# A helical minibinder against the bacterial UPF0102 protein IPV69_10020

Target, IPV69_10020: MSWIRNLFTPGTPTDAMGDRGENLAARHLRDNGYKIISRNFRCDAGEIDIIARDGTTIVFVEVKTRSYDDPTPEEQVNAAKQHKLTKAGKIYLSRYGIPQPPARFDIVAIVWPQGRDPIIRHTPHAFQATF

Starting minibinder, 93 residues: GLSKKDKKKVKALNAEIKDLKARTRYLKKLVEAASEDESEEEEIERDELKFYVAIRIFATRMAIEAIGKIDPETGAALMGKLDAVAALFKKYE

Co-folded model of the target and the binder:
Amino acid sequence: MSWIRNLFTPGTPTDAMGDRGENLAARHLRDNGYKIISRNFRCDAGEIDIIARDGTTIVFVEVKTRSYDDPTPEEQVNAAKQHKLTKAGKIYLSRYGIPQPPARFDIVAIVWPQGRDPIIRHTPHAFQATF
Amino acid sequence: GLSKKDKKKVKALNAEIKDLKARTRYLKKLVEAASEDESEEEEIERDELKFYVAIRIFATRMAIEAIGKIDPETGAALMGKLDAVAALFKKYE
């Protein structure tokens, strides 16, 4: 059974590496004073990996985990993805009615080479969105 | 005097305050049941509820103030009900 687990270790892209990356991002956010208020939010427009708050500001977090850093994980959050994230964020914010709390988008990039410790980079205000 | 449209808003505000009271009582239970061994899901549920209730109390207060500019007696009655909910919420936020 150990060979099955090896198919899901670092160096083989799988849902397991993405899941571990998301858990690292969640821990990073908590260690830095954020409160997590949703994980894996899904709606018709798309999905948001982590929703947290920084005081009274809602922070929508896209987590990107890669075994490499060229291109960077951050660069891979392209305009089409940003558009989908913005639409999903608007849907989430609708639950608060008017006025809405302030909100922003962050990226947590995780570079996790095979057999090495992960490197976590948190980019606040990673792209601008109009809500 | 309140218009027909404003009377509908007052009815909705009373329903909102009742819902916020129920959510605050539920928050009380979550806070009283909280332990150091709680799951991540329990923590997230409690923190989301805290934030949601806080935002909705703020939004509801603004809406009540708008009614109070038209009909001060109705606004004061609604605010009294909301203030009671806010006081309970403050104990558990």

The site on the target ran from Arg30 and Arg39, across strand residues including Ile36, Ile37, Arg53 and Ile58, to a helix bearing Arg95 and Tyr96 and the loop that follows it. It combined positive charges with nonpolar surface.

The starting binder met this site with its second helix. Binder Glu40 and Glu48 formed salt bridges, Ile44, Phe51, Tyr52 and Ile55 supplied packing, and Arg56 hydrogen-bonded to the backbone of target Tyr96.

Every structure and every effect on binding described here came from computation, not from an experiment. Each design was made from, and compared with, the best one so far, called the parent.

## Binder side chains facing target Tyr96 and Arg39

The first design changed binder Tyr52→Glu, for a large predicted loss. The tyrosine, midway along the binding helix, had rested against target Tyr96, and with glutamate there the binder could not be placed reliably. A small, charged carboxylate was probably a poor replacement for a broad ring beside another aromatic residue.

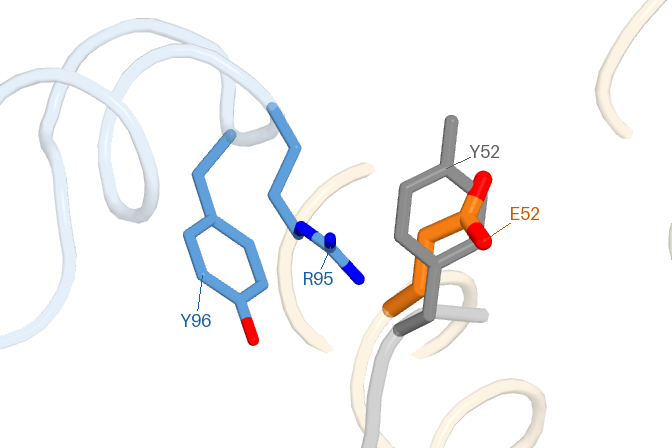
Binder Tyr52→Glu near target Arg95 and Tyr96, with the old side chain in gray, the new one in orange and target residues in blue. Here and below, any dashes link polar atoms that lie close in one sampled model; the discussion ignores those that don't recur across predictions.

Glu40→Gln and Tyr52→Val, made together, were computed to be strongly unfavorable. In the parent, binder Glu40 had formed salt bridges with target Arg30 and Arg39, whereas this design had no dependable docking position. Glutamine lacks the charge for those bridges, and valine lacks the ring that had met target Tyr96. Either change, or both, could have been responsible.

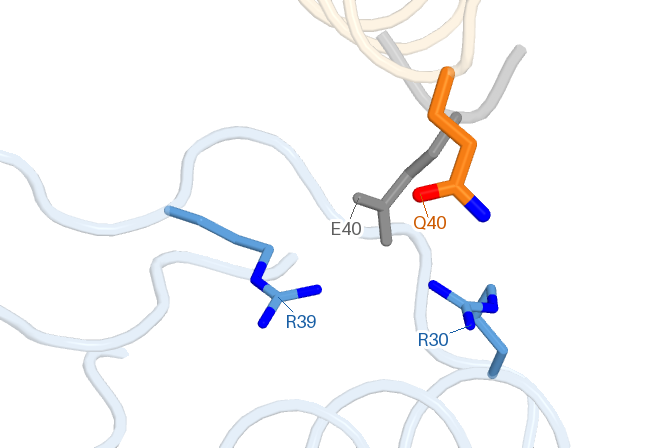
Binder Glu40→Gln with target Arg30 and Arg39.

## The edges and middle of the binding helix

Met62→Thr left predicted affinity about the same. Binder Met62 had only grazed target Pro99 at the edge of the site, and threonine made no lasting contact. There seemed to be little to lose here, and the starting design remained the parent.

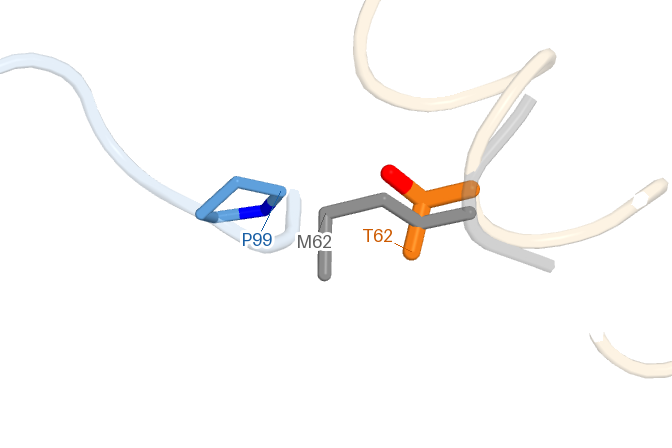
Binder Met62→Thr beside target Pro99.

With Glu48→Phe, the binder was predicted to bind more weakly. The glutamate had lain against target Ile37 and paired with target Arg95. The binder now adopted a different pose, in which Phe48 met target Arg53, Thr56, Ile58 and Tyr96, much of the surface that binder Phe51 occupied in the parent. That packing apparently did not make up for losing the salt bridge and the original arrangement.

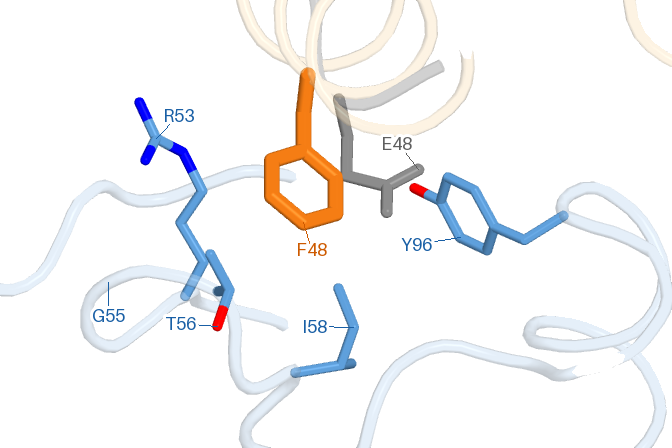
Binder Glu48→Phe with target Arg53, Thr56, Ile58 and Tyr96, the old binder superimposed on the new pose.

Glu43→Gln came out roughly level in the prediction. Binder Glu43 had made only glancing contact with target Arg30, and glutamine had no steady partner. The charge was not engaged in a salt bridge in this parent, which may explain why removing it mattered so little. The change was not kept.

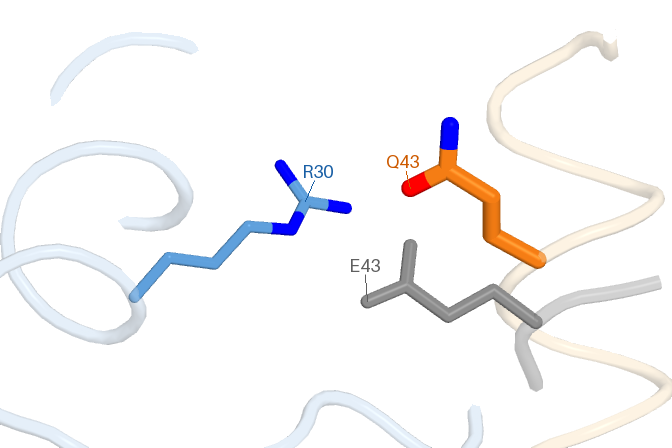
Binder Glu43→Gln beside target Arg30.

## The binder's aromatic pair

Changing Phe51→Ile decreased predicted affinity sharply. Binder Phe51 had sat at the center of the interface, among target Arg53, Thr56, Ile58, Tyr96 and Pro101, and the variant yielded no trustworthy complex. Isoleucine is also hydrophobic, but it is shorter and branches near the backbone, so it probably could not fill the space as a flat ring did.

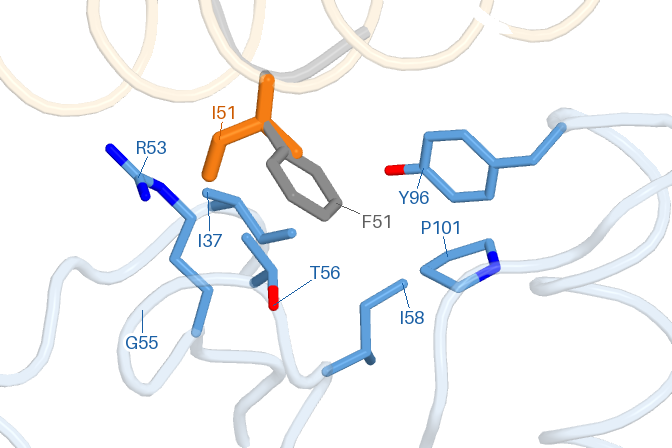
Binder Phe51→Ile, overlaid on the parent's pose, among target Arg53, Thr56, Ile58, Tyr96 and Pro101.

At the neighboring position, Tyr52→Gln came out far behind in the prediction. The ring that had touched target Tyr96 was gone, and the binder's placement became uncertain. Since neutral glutamate fared as poorly as glutamate, the missing ring offered a better explanation for both results than added charge did.

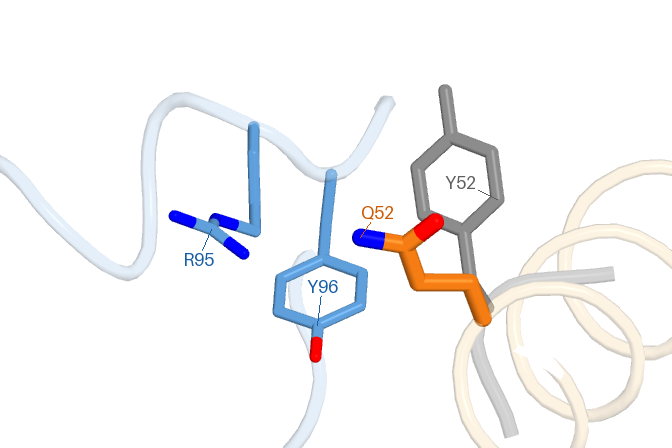
Binder Tyr52→Gln near target Arg95 and Tyr96.

## The target's strand and loop flanks

Ile44→Asp produced a large predicted loss. Binder Ile44 had nestled against target Ile36, Ile37 and Arg39, and no convincing bound arrangement emerged with aspartate. Burying a carboxylate against nonpolar side chains strips it of water, a cost that probably outweighed any attraction to the nearby arginines.

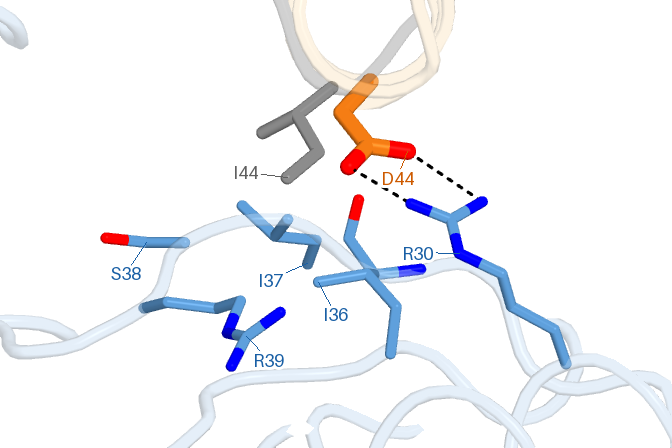
Binder Ile44→Asp with target Arg30, Ile36, Ile37 and Arg39.

The design with Glu40→His was predicted to bind much more weakly. Where the glutamate had bridged target Arg30 and Arg39, histidine offered no negative charge, and the binder's position was left unresolved. This change was made alone, so it suggested that the acid at position 40 mattered in its own right.

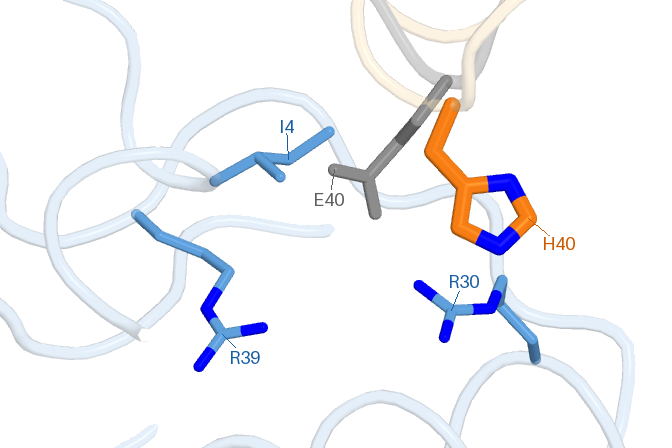
Binder Glu40→His with target Ile4, Arg30 and Arg39.

Farther along the helix, Ala59→Leu was computed to be highly unfavorable. Binder Ala59 had only brushed Ile98 and Pro99 in the target loop, and the leucine variant could not be docked with confidence. Such faint contacts did not explain the size of the loss, although there may have been too little room for a larger side chain.

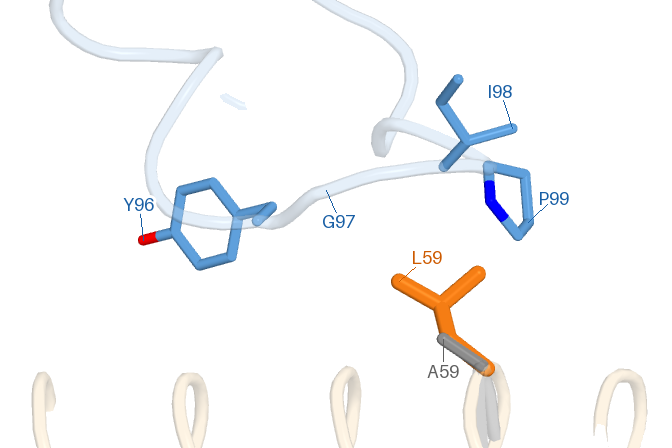
Binder Ala59→Leu, overlaid on the parent's pose, beside target Tyr96, Gly97, Ile98 and Pro99.

Ile44→Tyr caused a steep decrease in predicted affinity. The isoleucine's fit against target Ile36, Ile37 and Arg39 gave way to a poorly defined complex. Together with the aspartate result, this suggested that the strand suited a compact nonpolar partner better than either a charge or a long aromatic side chain.

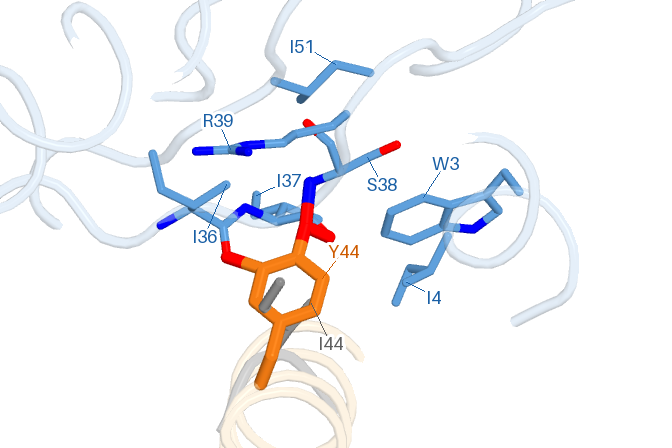
Binder Ile44→Tyr with target residues including Trp3, Ile36, Ile37 and Arg39.

## Around target Arg95 and Tyr96

The combination of Glu48→Arg and Tyr52→Arg fell far behind the parent in the prediction. It removed both the acid that had paired with target Arg95 and the ring that had met target Tyr96, and no reliable pose remained. Repulsion from target Arg95 was plausible, but the effects of the two changes could not be separated.

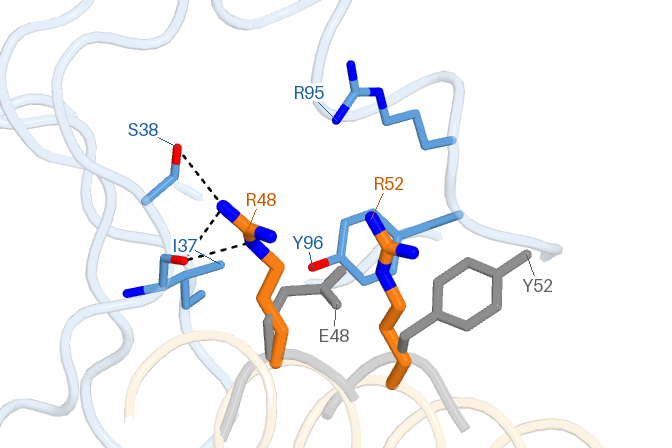
Binder Glu48→Arg and Tyr52→Arg with target Ile37, Ser38, Arg95 and Tyr96.

For Phe51→Trp, the predicted loss was large. Phenylalanine had fitted between target Ile58, Tyr96 and their neighbors, while the tryptophan design found no well-defined seat. The larger double ring may have been too bulky. With isoleucine also disfavored, this spot appeared to select for size and shape as well as hydrophobicity.

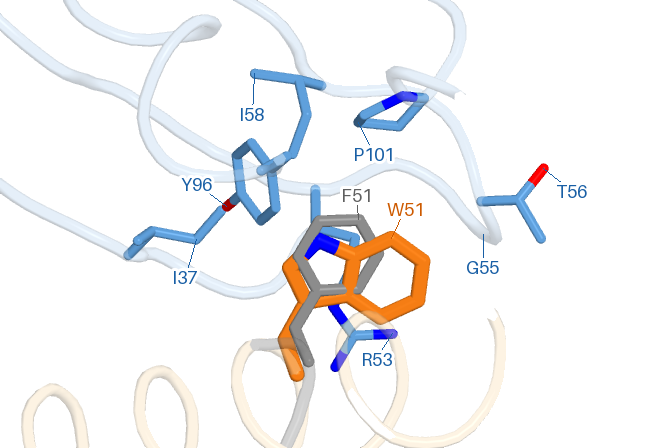
Binder Phe51→Trp among target Ile37, Arg53, Thr56, Ile58, Tyr96 and Pro101.

## Beside target Ile36 and Arg30

Asp47→Asn gave a large predicted gain and became the new parent. Binder Asp47 had only skimmed target Lys35, Ile36 and Ile37, whereas asparagine hydrogen-bonded to the backbone of target Ile36. The two side chains are nearly the same size, but an amide can donate a hydrogen bond to a backbone carbonyl and a carboxylate cannot. Binder Glu43 also gained a salt bridge with target Arg30, perhaps because this stretch of helix was better seated.

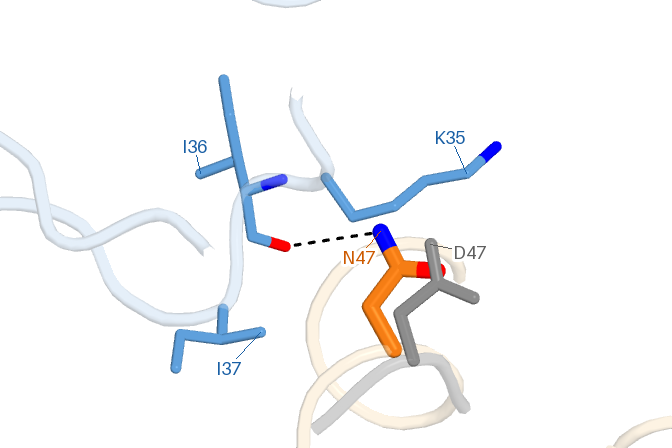
Binder Asp47→Asn alongside target Lys35, Ile36 and Ile37.

Glu43→Gln, repeated on this new parent, was computed to be strongly unfavorable. This time it removed a salt bridge with target Arg30, and the glutamine again held no persistent contact. The same change had been neutral before, so the value of this charge seemed to depend on whether the rest of the binder brought it to a partner.

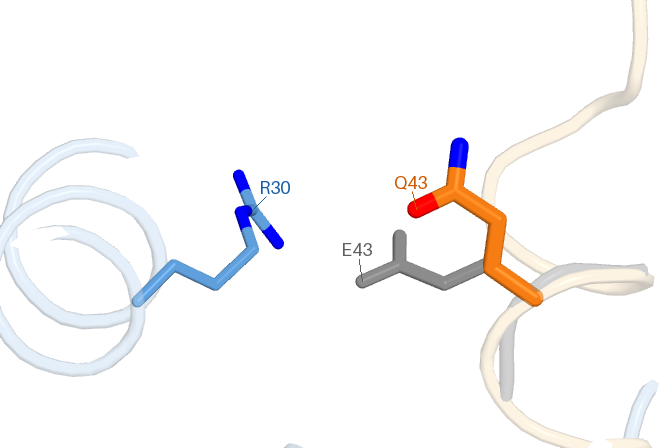
Binder Glu43→Gln next to target Arg30.

A design carrying Asn47→Gly and Tyr52→Phe was predicted to bind far more weakly. Its bound position was uncertain. Glycine removed the side chain that had bonded to target Ile36, and it also tends to destabilize helices. Phenylalanine kept the ring that had faced target Tyr96 but lacked the hydroxyl. Because the changes came together, the importance of that hydroxyl remained unknown.

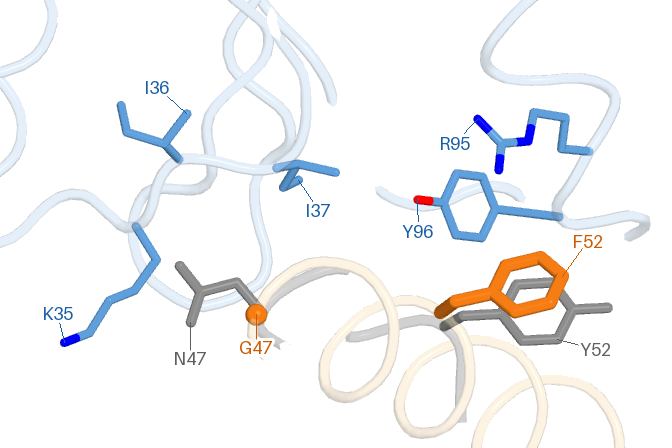
Binder Asn47→Gly and Tyr52→Phe with target Lys35, Ile36, Ile37, Arg95 and Tyr96.

## Between target Ile37 and Arg95

With Glu48→Asp, predicted affinity increased, and the change was carried forward alongside Asn47. Aspartate kept both the packing against target Ile37 and the salt bridge with target Arg95, while binder Tyr52 now also leaned on that arginine. Shortening the acid by one methylene group may have let these side chains fit together more closely.

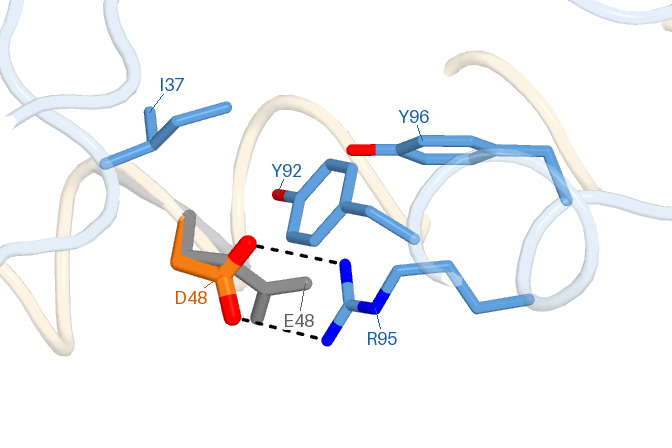
Binder Glu48→Asp with target Ile37, Tyr92, Arg95 and Tyr96.

Asp48→Arg then brought a large predicted loss. The arginine still touched target Ile37 and added a hydrogen bond to its backbone, but the bridge to target Arg95 was gone. Binder Glu43, Asn47 and Phe51 picked up packing contacts. However, binder Glu40 lost its packing with target Arg30, binder Tyr52 drew away from target Arg95, and binder Arg56 lost its hydrogen bond to target Tyr96. Reversing the charge probably unsettled the interface more than the new contacts could repay.

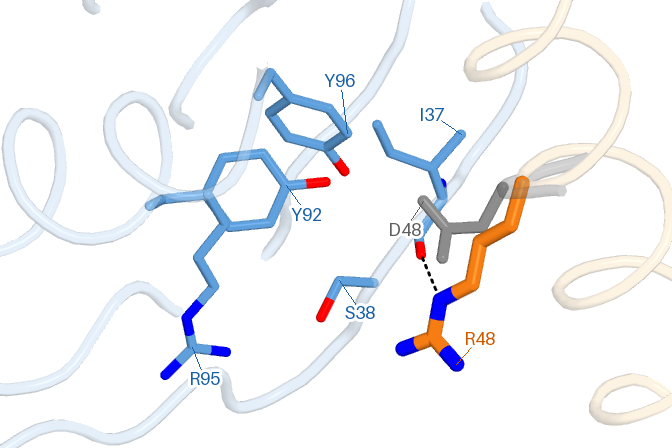
Binder Asp48→Arg with target Ile37, Ser38, Tyr92, Arg95 and Tyr96.

## Target Arg53 and the Pro99 loop

Ala54→Glu and Ile55→His together came out ahead in the prediction, and both were kept. Binder Ala54 had lacked a steady partner, while glutamate reached target Arg53 to form a salt bridge. Histidine preserved the isoleucine's contacts with target Tyr96 and Pro101, added packing against target Gln100 and hydrogen-bonded to the backbone of target Pro99. Binder Phe58 lost its contact with that same proline. The new polar interactions plausibly outweighed this loss, though neither change was tested alone.

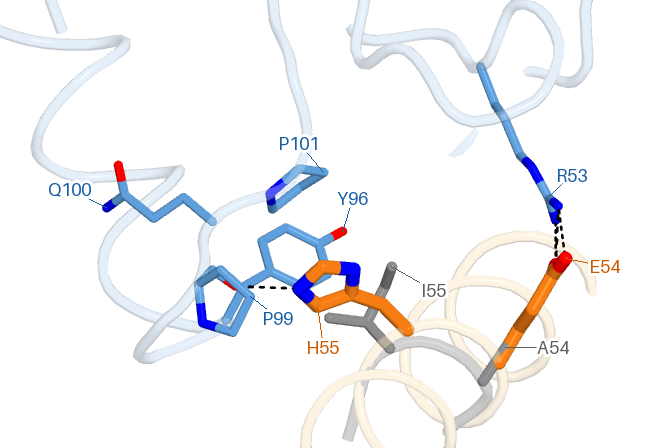
Binder Ala54→Glu and Ile55→His with target Arg53, Tyr96, Pro99, Gln100 and Pro101.

## The whole interface

That last design was the best overall, carrying Asp47→Asn, Glu48→Asp, Ala54→Glu and Ile55→His. It was predicted to bind much more tightly than the starting design, and its interface was modelled with confidence.

Final sequence: GLSKKDKKKVKALNAEIKDLKARTRYLKKLVEAASEDESEEEEIERNDLKFYVEHRIFATRMAIEAIGKIDPETGAALMGKLDAVAALFKKYE

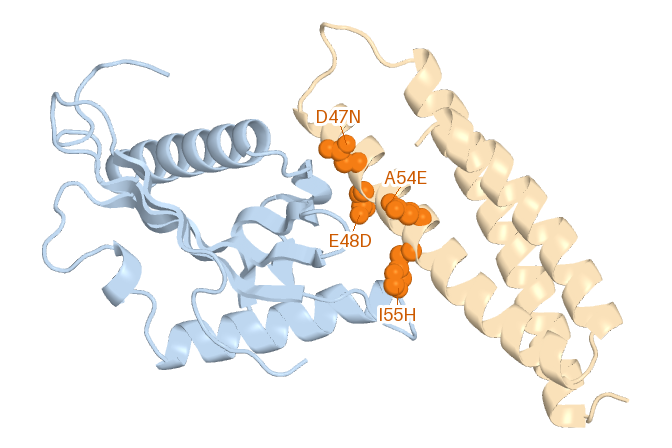
The final complex, with the target in pale blue, the binder in pale orange and side chains that differ from the start as orange spheres.

For this target, the predictions favored a helix with a closely fitted nonpolar center. On the binder, that meant isoleucine at 44 against target Ile36 and Ile37, phenylalanine at 51 between target Ile58 and Tyr96, and tyrosine at 52 against target Arg95 and Tyr96.

Around that center, they favored acids facing the target's arginines: binder Glu40 toward Arg30 and Arg39, binder Glu43 toward Arg30, and aspartate in preference to glutamate at binder position 48, toward Arg95. They also favored side chains that could hydrogen-bond to the target's backbone, most clearly binder Asn47 at target Ile36, with binder Arg56 retaining its bond to target Tyr96. Binder Glu54 and His55 were favored as a pair, reaching target Arg53 and the Pro99 loop.

The predictions argued against removing acids engaged in salt bridges, placing arginine or phenylalanine at binder position 48, putting a charge or a large ring at 44, resizing the side chain at 51, giving up the ring at 52, or enlarging Ala59 to leucine. Position 62, at the rim, accepted threonine with little predicted effect.